The target was a bacterial DUF3768 domain-containing protein.

Target sequence (residues cited without a prefix): MNTEEITKIAALNDEYRRGTRFTVTRGVQEVIDFLGLIQAVRDYANFNEDNDPYGEHAFGKLDWYEETIYWKIDYYDQMLETWHSPLSPDCHRVLTIMLAEEY

Starting antibody Fv (heavy chain H: and light chain L:, each numbered sequentially): VH: QVQLVQSGAEVKKPGASVKVSCKASGYTFTDYAITWVRQAPGQGLEWMGWIITEYDYTNYAQRLQGRVTMTTDTSTSTAYMELRSLRSDDTAVYYCARINSEPGRSYSYSLDPWGQGTLVTVSS VL: DIQMTQSPSSLSASVGDRVTITCRASQSIRSALNWYQQKPGKAPKLLISAASSLQSGVPSRFSGSGSGTDFTLTISSLQPDDFATYYCQQSLYNRYTFGQGTKLEIK

Co-folded model of the target and the binder:
């Protein structure tokens, strides 16, 4: 995959993460300041070679008070059954926010 | 004039459902979450749940899980609370309230303003 | 869920008295504690947010203090308009909870 395609994937993922759709795990529902956490995930920009080696902006880690939080974007077909290309207009993205211990 | 105006009083029989509306005005509806709180006659305040109006996300009190649904219609700036399988102990005044973040305090929120309340009476 | 316990459940006091109502959380809620006043037949009114921040239009005789688990609402000189029920409420954790209320009667 070339640099131009990776840049487009990152932009699509950033747009999706800043949108209105997400799934949270049971543990995330019990954290301090849930509303603030959702905003922190939207504003996330701490990508580097260790945590984002492919540059897709599809995974992140943040500390939230006493918890370590992961978020990830997965790519599915419209039936949510199999992987689908992140560049496809038919890709269904799923943003999941979870505790590190739930990963 | 930030304002929440609720639908009128309702009388229901046990086993029925009720849907209370809460129309917001004077602010951008999707910038704030809406919570619902009820109060049985002579009793304290019971938190029922909230809905993030911007996100497709709700959270409900454990006691009400499975019987309550909170929704919004962003085109009319209106929040809704539906309570199903009504019992006589669901007789209460139902309030909506806007959830505010506190300036300069990252984790603190408050409830302001409140709607005027909707009396729901469940009687056999 | 966080339990919020108010003391006393009710009290009677005279105009001019200093009144103190306490609220205890079952675990630390830092400073995420609000106080509401409710008069009969009316919706609750926010008095104090973030434990100690007095809301606009609320008389300066009202004050709040505390952090962690123990919080206090104080009315420095009770007025007839202060006859009401007072509630504390935590907002640190997702499922908000209220104290059981303190009914203040002026006598």

All structures and binding effects described here, however plausible, were computed and not measured.

Step 1 combined H:Y57->F in CDR-H2, L:R30->Y in CDR-L1 and L:N94->K in CDR-L3. H:Y57 lay against F22, V24 and F34, while L:R30 touched Y65 and formed a salt bridge with E66. L:N94 contacted F34 and hydrogen-bonded to the Q29 backbone. The combination was likely a large setback. No reliable pose emerged to explain it.

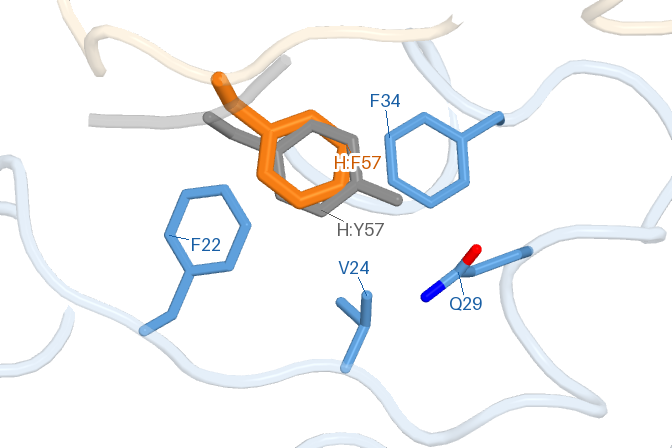
H:Y57->F near F22, V24, Q29 and F34, with the old side chain gray, the new one orange and target residues blue. Throughout, dashed lines are the polar contacts of just the one model drawn; only those that persist from model to model count as bonds in the text.

Step 2 introduced H:E54->F, H:Y55->F and L:L92->S. H:E54 formed a salt bridge with R42, and H:Y55 contacted T20, F22, I38 and R42, hydrogen-bonding to the last. L:L92 touched I32 and shared a backbone hydrogen bond with D33. Afterwards, the binder was predicted to bind far more loosely. The pose was uncertain, but neither phenylalanine could have supplied the polar links to R42.

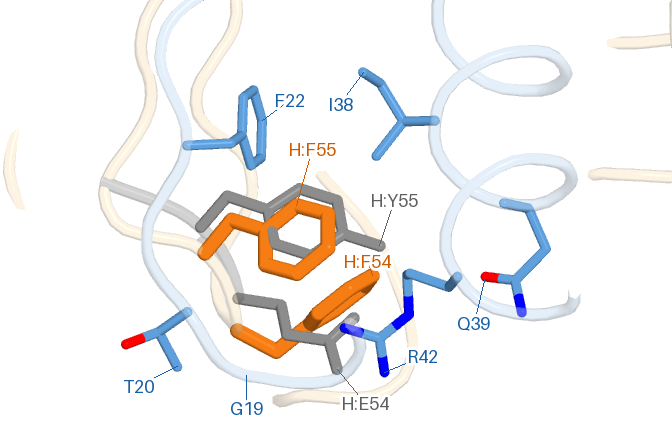
H:Y55->F and H:E54->F near T20, F22, I38 and R42.

Step 3 tested H:D56->Y, L:R30->I and L:Y93->M. H:D56 bonded to the T20 backbone and paired with R21, L:R30 engaged Y65 and E66, and L:Y93 rested on V31 and I32. The computed verdict was reduced binding. L:M93 kept both contacts, but H:Y56 had no stable partner, L:I30 only grazed Y65, and H:Y107 lost Y65. Removing two salt bridges was a plausible cause.

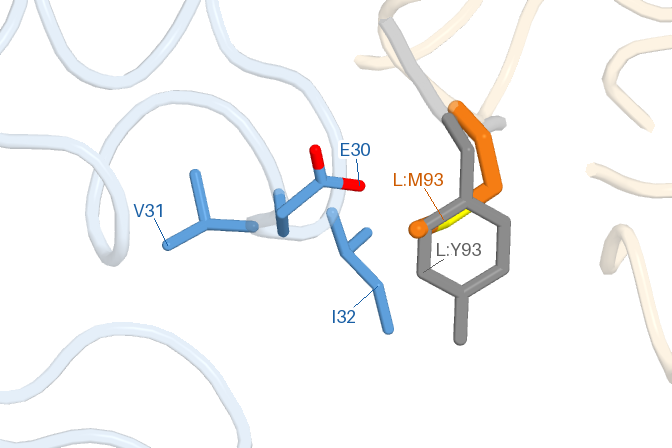
L:Y93->M near E30, V31 and I32.

Step 4 paired H:S106->P, at a CDR-H3 serine that brushed D33 and Y65, with L:N94->K, beside Q29 and F34. The variant showed much poorer predicted binding. L:K94 lay against Q29 and F34, while H:P106 made no lasting contact. H:I99 gained L35, but H:Y107 lost D33, L:R30 lost Y65 and L:Y93 lost V31, suggesting that proline had distorted the loop.

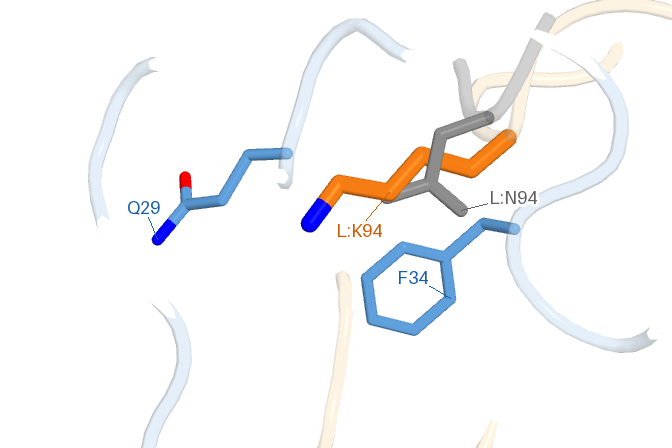
L:N94->K near Q29 and F34.

Step 5 combined L:N94->K with H:Y55->L, replacing the asparagine bonded to Q29 and the tyrosine that spanned T20, F22, I38 and R42. With both in place, predicted binding rose, and this became the baseline. H:L55 kept only T20 and F22, L:K94 contacted Q29 and F34, and L:R30 gained I32. Two hydrogen bonds were gone, so nonpolar fit, including that of lysine's long carbon chain, may have mattered more. Neither mutation could be credited alone.

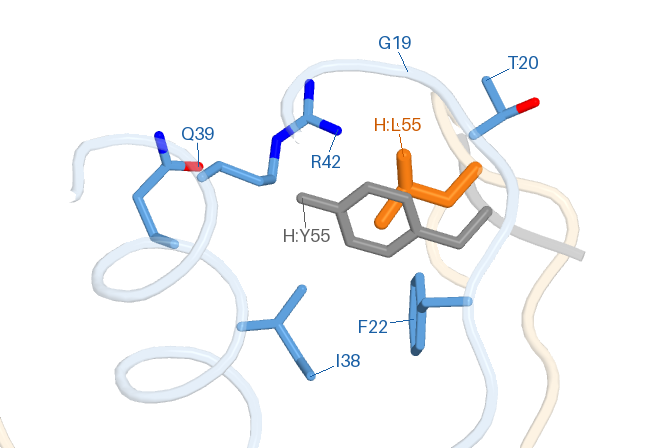
H:Y55->L near T20, F22, I38 and R42.

Step 6 applied H:Y57->F and L:R30->Y. In the new baseline, H:Y57 touched F22 and F34, and L:R30 touched I32 and Y65 while pairing with E66. The pair was likely a major setback. Both new rings preserved the packing, leaving the lost E66 salt bridge as the likeliest explanation.

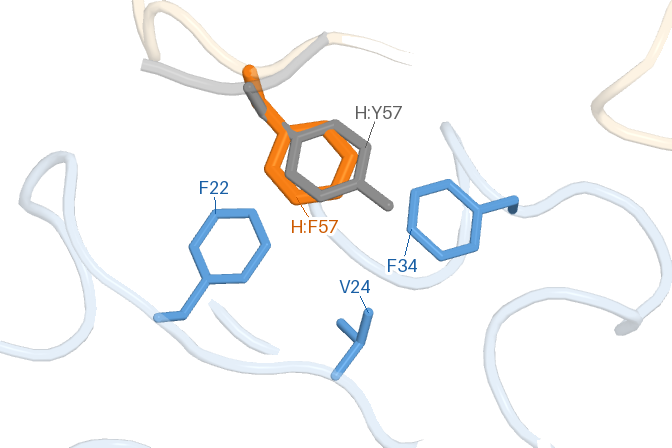
H:Y57->F near F22, V24 and F34.

Step 7 joined H:S106->P, at the fringe of D33 and Y65, to L:R30->Y, beside I32, Y65 and E66. After these mutations, the binder was expected to bind much more weakly. No pose could be trusted, although a stiffened loop and the missing positive charge could both have contributed.

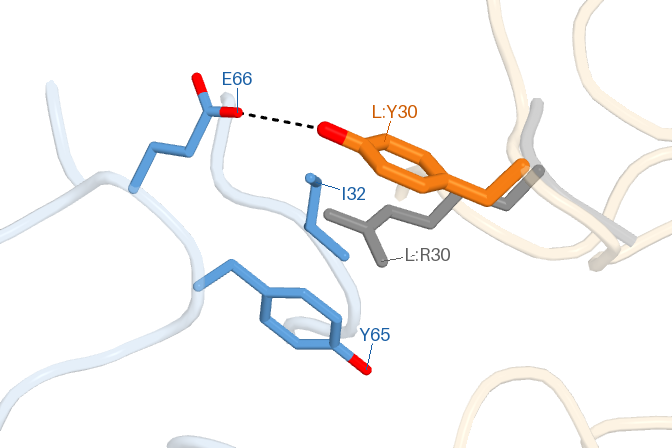
L:R30->Y near I32, Y65 and E66.

Step 8 introduced H:T53->I, H:Y57->F and L:R95->N. H:T53 had no stable target contact, H:Y57 touched F22 and F34, and L:R95 formed a salt bridge with E30. The computed verdict was improved binding, and all three entered the baseline. H:F57 kept both aromatic partners, while H:I53 and L:N95 had none. The contacts did not explain the gain, but the tyrosine hydroxyl and the E30 bridge appeared dispensable.

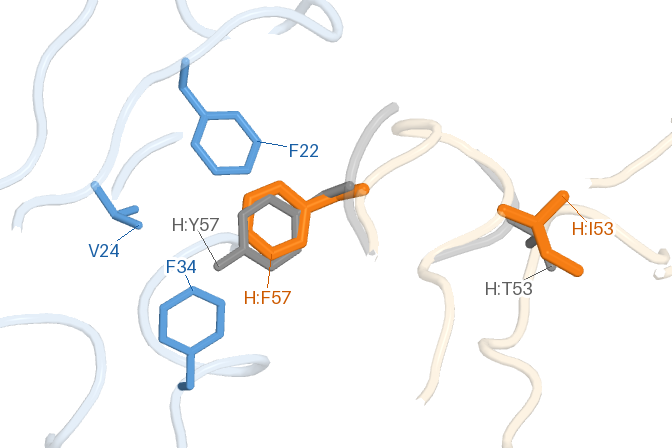
H:Y57->F and H:T53->I, with F22, V24 and F34.

Step 9 tested H:F57->Y, H:Y109->R and L:K94->N. H:F57 contacted F22 and F34, and L:K94 contacted Q29 and F34. In CDR-H3, H:Y109 lay against D33 and L35 and hydrogen-bonded to D33 and the G36 backbone. The variant showed far poorer predicted binding. H:Y57 kept its partners and H:I99 gained L35. H:R109 retained L35 and formed a salt bridge with D33 but lost G36, while L:N94 lost Q29. The new charge pair apparently could not offset these losses.

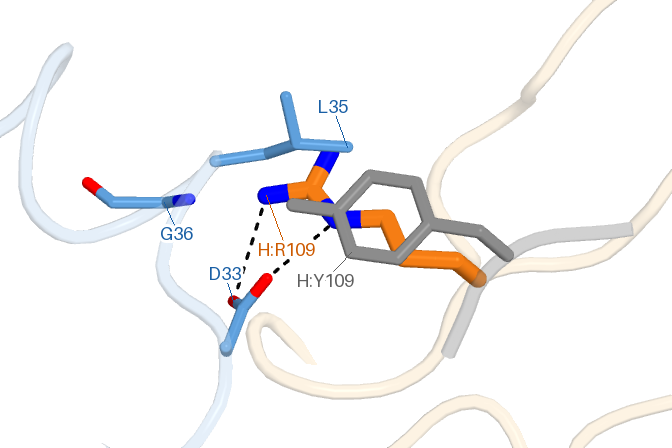
H:Y109->R near D33, L35 and G36.

Step 10 combined H:S106->N with L:R30->S. The serine by then hydrogen-bonded to Y65, and the arginine engaged Y65 and E66. With these in place, predicted binding fell sharply. H:N106 only skimmed D33, L:S30 had no steady partner, and L:Y93 lost V31. Releasing the Y65 and E66 loop from both chains probably accounted for the drop.

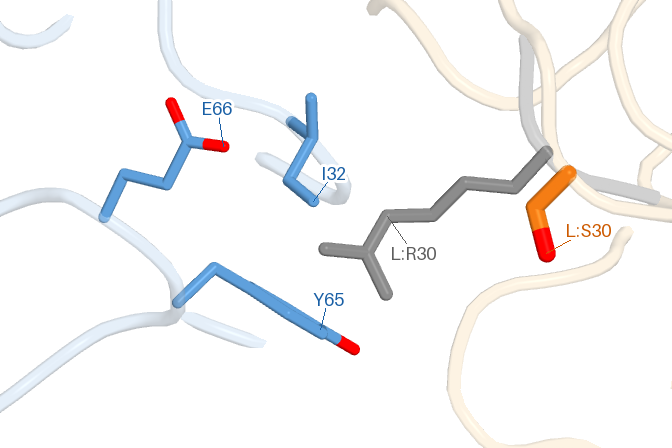
L:R30->S near I32, Y65 and E66.

Step 11 paired H:L111->F, at a CDR-H3 position without stable target contact, with L:R30->Y, beside Y65 and E66. This was likely a setback. H:F111 gained no partner, and L:Y30 kept only Y65, again suggesting that a ring could not replace the charge facing E66.

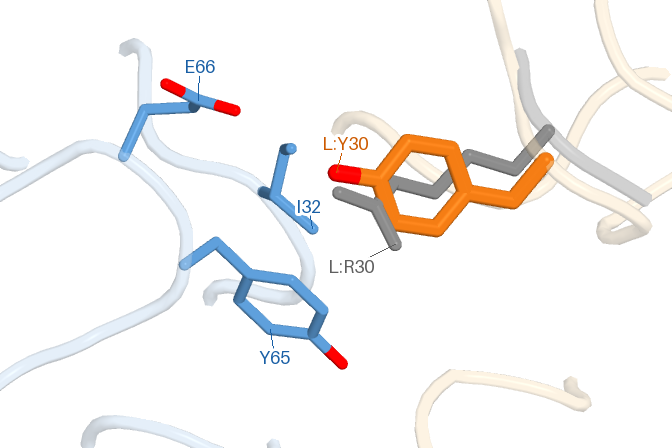
L:R30->Y near I32, Y65 and E66.

Step 12 made the reversions H:L55->Y and L:K94->N, at residues touching T20 and F22, and Q29 and F34, respectively. The binder was then predicted to bind far more loosely. Yet H:Y55 recovered I38 and R42, both original hydrogen bonds returned, and H:F57 gained V24. The contacts did not explain the decline, but it agreed with step 5: a richer set of contacts did not ensure better predicted binding.

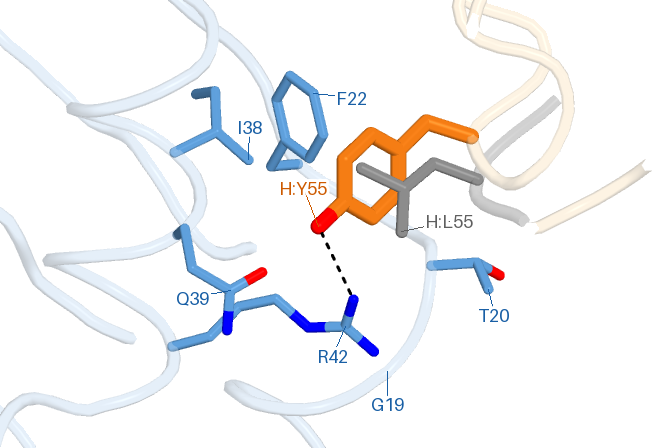
H:L55->Y near T20, F22, I38 and R42.

Step 13 introduced H:L55->H and L:L92->M. The first leucine touched T20 and F22, and the second touched I32 and bonded to the D33 backbone. The computed verdict was greatly reduced binding. The model gave no dependable pose. Polar histidine may have suited F22 poorly, or flexible methionine may have fitted I32 less well.

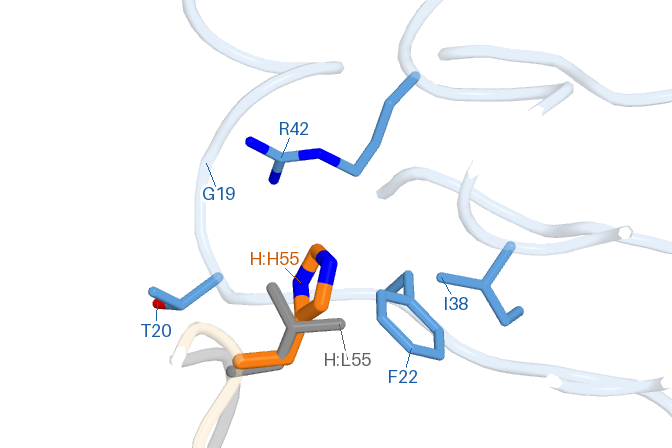
H:L55->H near T20, F22, I38 and R42.

Step 14 tested H:L55->I, beside T20 and F22, with L:K94->N, beside Q29 and F34. The variant showed much poorer predicted binding. L:N94 kept F34 and regained its Q29 hydrogen bond, but H:I55 held only T20, and both it and H:F57 lost F22. Branching closer to the backbone may have upset the packing around F22, although the lysine reversion could also have been responsible.

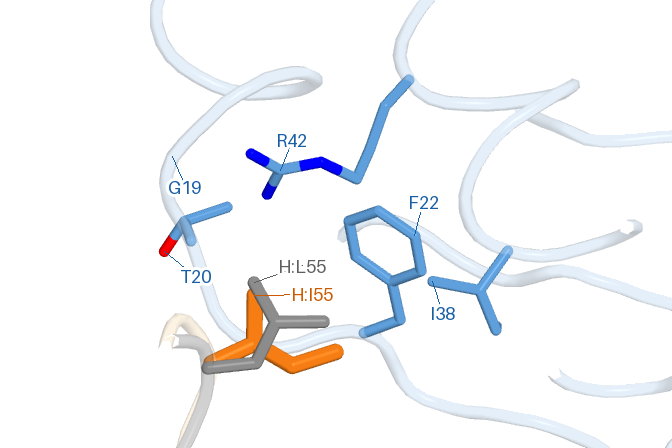
H:L55->I near T20, F22, I38 and R42.

Step 15 combined H:F57->I, at the ring contacting F22 and F34, with L:L92->Q, at the leucine adjoining I32 and D33. With both in place, predicted binding fell steeply. The pose was unreliable, but losing an aromatic ring and placing an amide beside I32 could each have weakened hydrophobic packing.

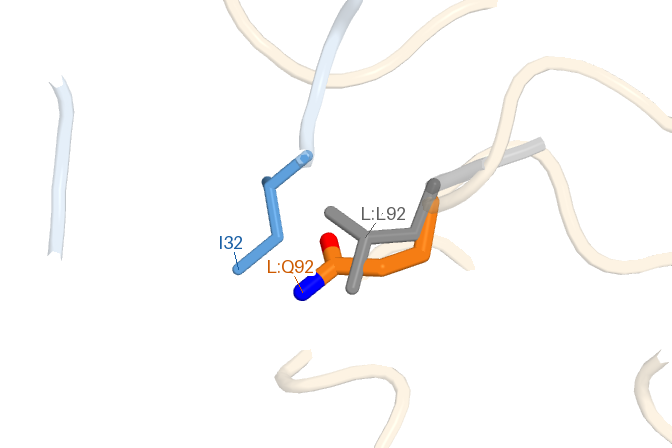
L:L92->Q near I32.

Step 16 paired H:F57->L with L:K94->N. Both old residues touched F34, with the phenylalanine also reaching F22 and the lysine Q29. The pair was likely a large setback. H:L57 contacted V24, F34 and I38 but not F22, and L:N94 kept F34 and bonded to the Q29 backbone. Losing F22 may have mattered, though the lysine reversion again confounded the result.

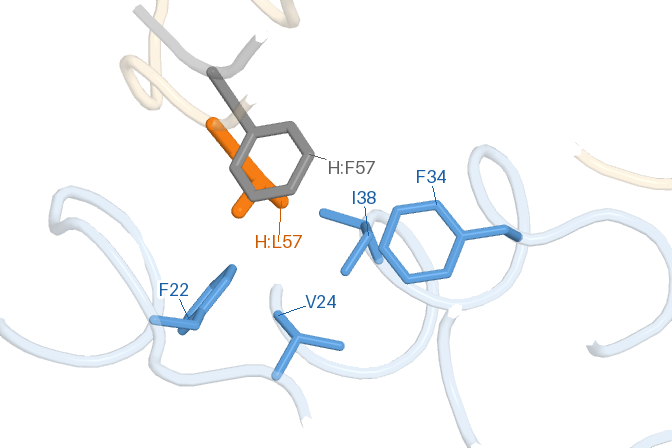
H:F57->L near F22, V24, F34 and I38.

Step 17 introduced H:S101->K and H:S108->A, at two CDR-H3 serines without stable target contacts. Afterwards, the binder was predicted to bind more tightly, and both were retained. Neither new residue engaged the target, so any benefit was presumably indirect, perhaps through loop shape or attraction to the acidic target.

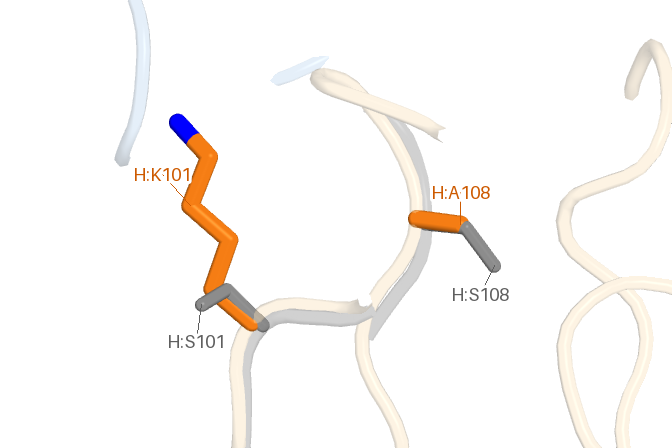
H:S101->K and H:S108->A, with no target residue close enough to be drawn.

The step 17 design was the best overall, with a confidently modelled interface and far better predicted binding than the start. It carried H:T53->I, H:Y55->L, H:Y57->F, H:S101->K, H:S108->A, L:N94->K and L:R95->N.

Final sequence: VH: QVQLVQSGAEVKKPGASVKVSCKASGYTFTDYAITWVRQAPGQGLEWMGWIIIELDFTNYAQRLQGRVTMTTDTSTSTAYMELRSLRSDDTAVYYCARINKEPGRSYAYSLDPWGQGTLVTVSS VL: DIQMTQSPSSLSASVGDRVTITCRASQSIRSALNWYQQKPGKAPKLLISAASSLQSGVPSRFSGSGSGTDFTLTISSLQPDDFATYYCQQSLYKNYTFGQGTKLEIK

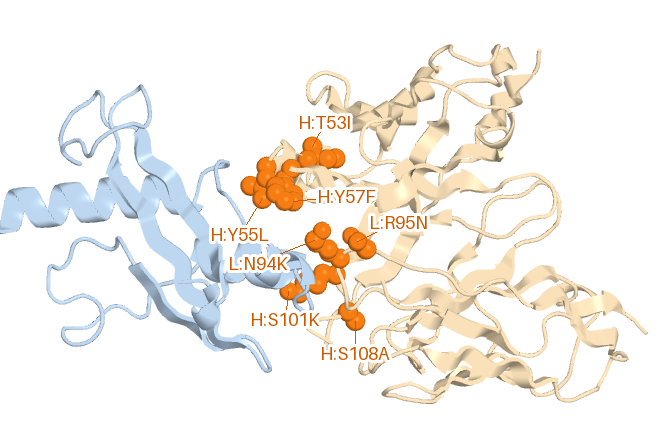
The final complex, with the target pale blue, the binder pale orange and side chains differing from the start as orange spheres.

Overall, the predictions favored hydrophobic cover for the target's F22 and its helical F34 and L35, supplied by H:W50, H:I52, H:L55 and an aromatic ring at H:57. They also favored L:K94 against Q29 and F34, and L:L92 and L:Y93 along the V31 and I32 loop. The retained polar anchors were H:Y109 to D33 and G36, the L:L92 backbone to D33, H:E54 to R42 and L:R30 to E66, with H:Y107 also resting on D33.

The predictions argued against removing the positive charge at L:30, restoring asparagine at L:94, replacing L:L92, putting proline or asparagine at H:106, and losing contact with F22. Because every step changed several residues, these preferences were inferred from combinations, with the most repeated support for arginine at L:30 and lysine at L:94.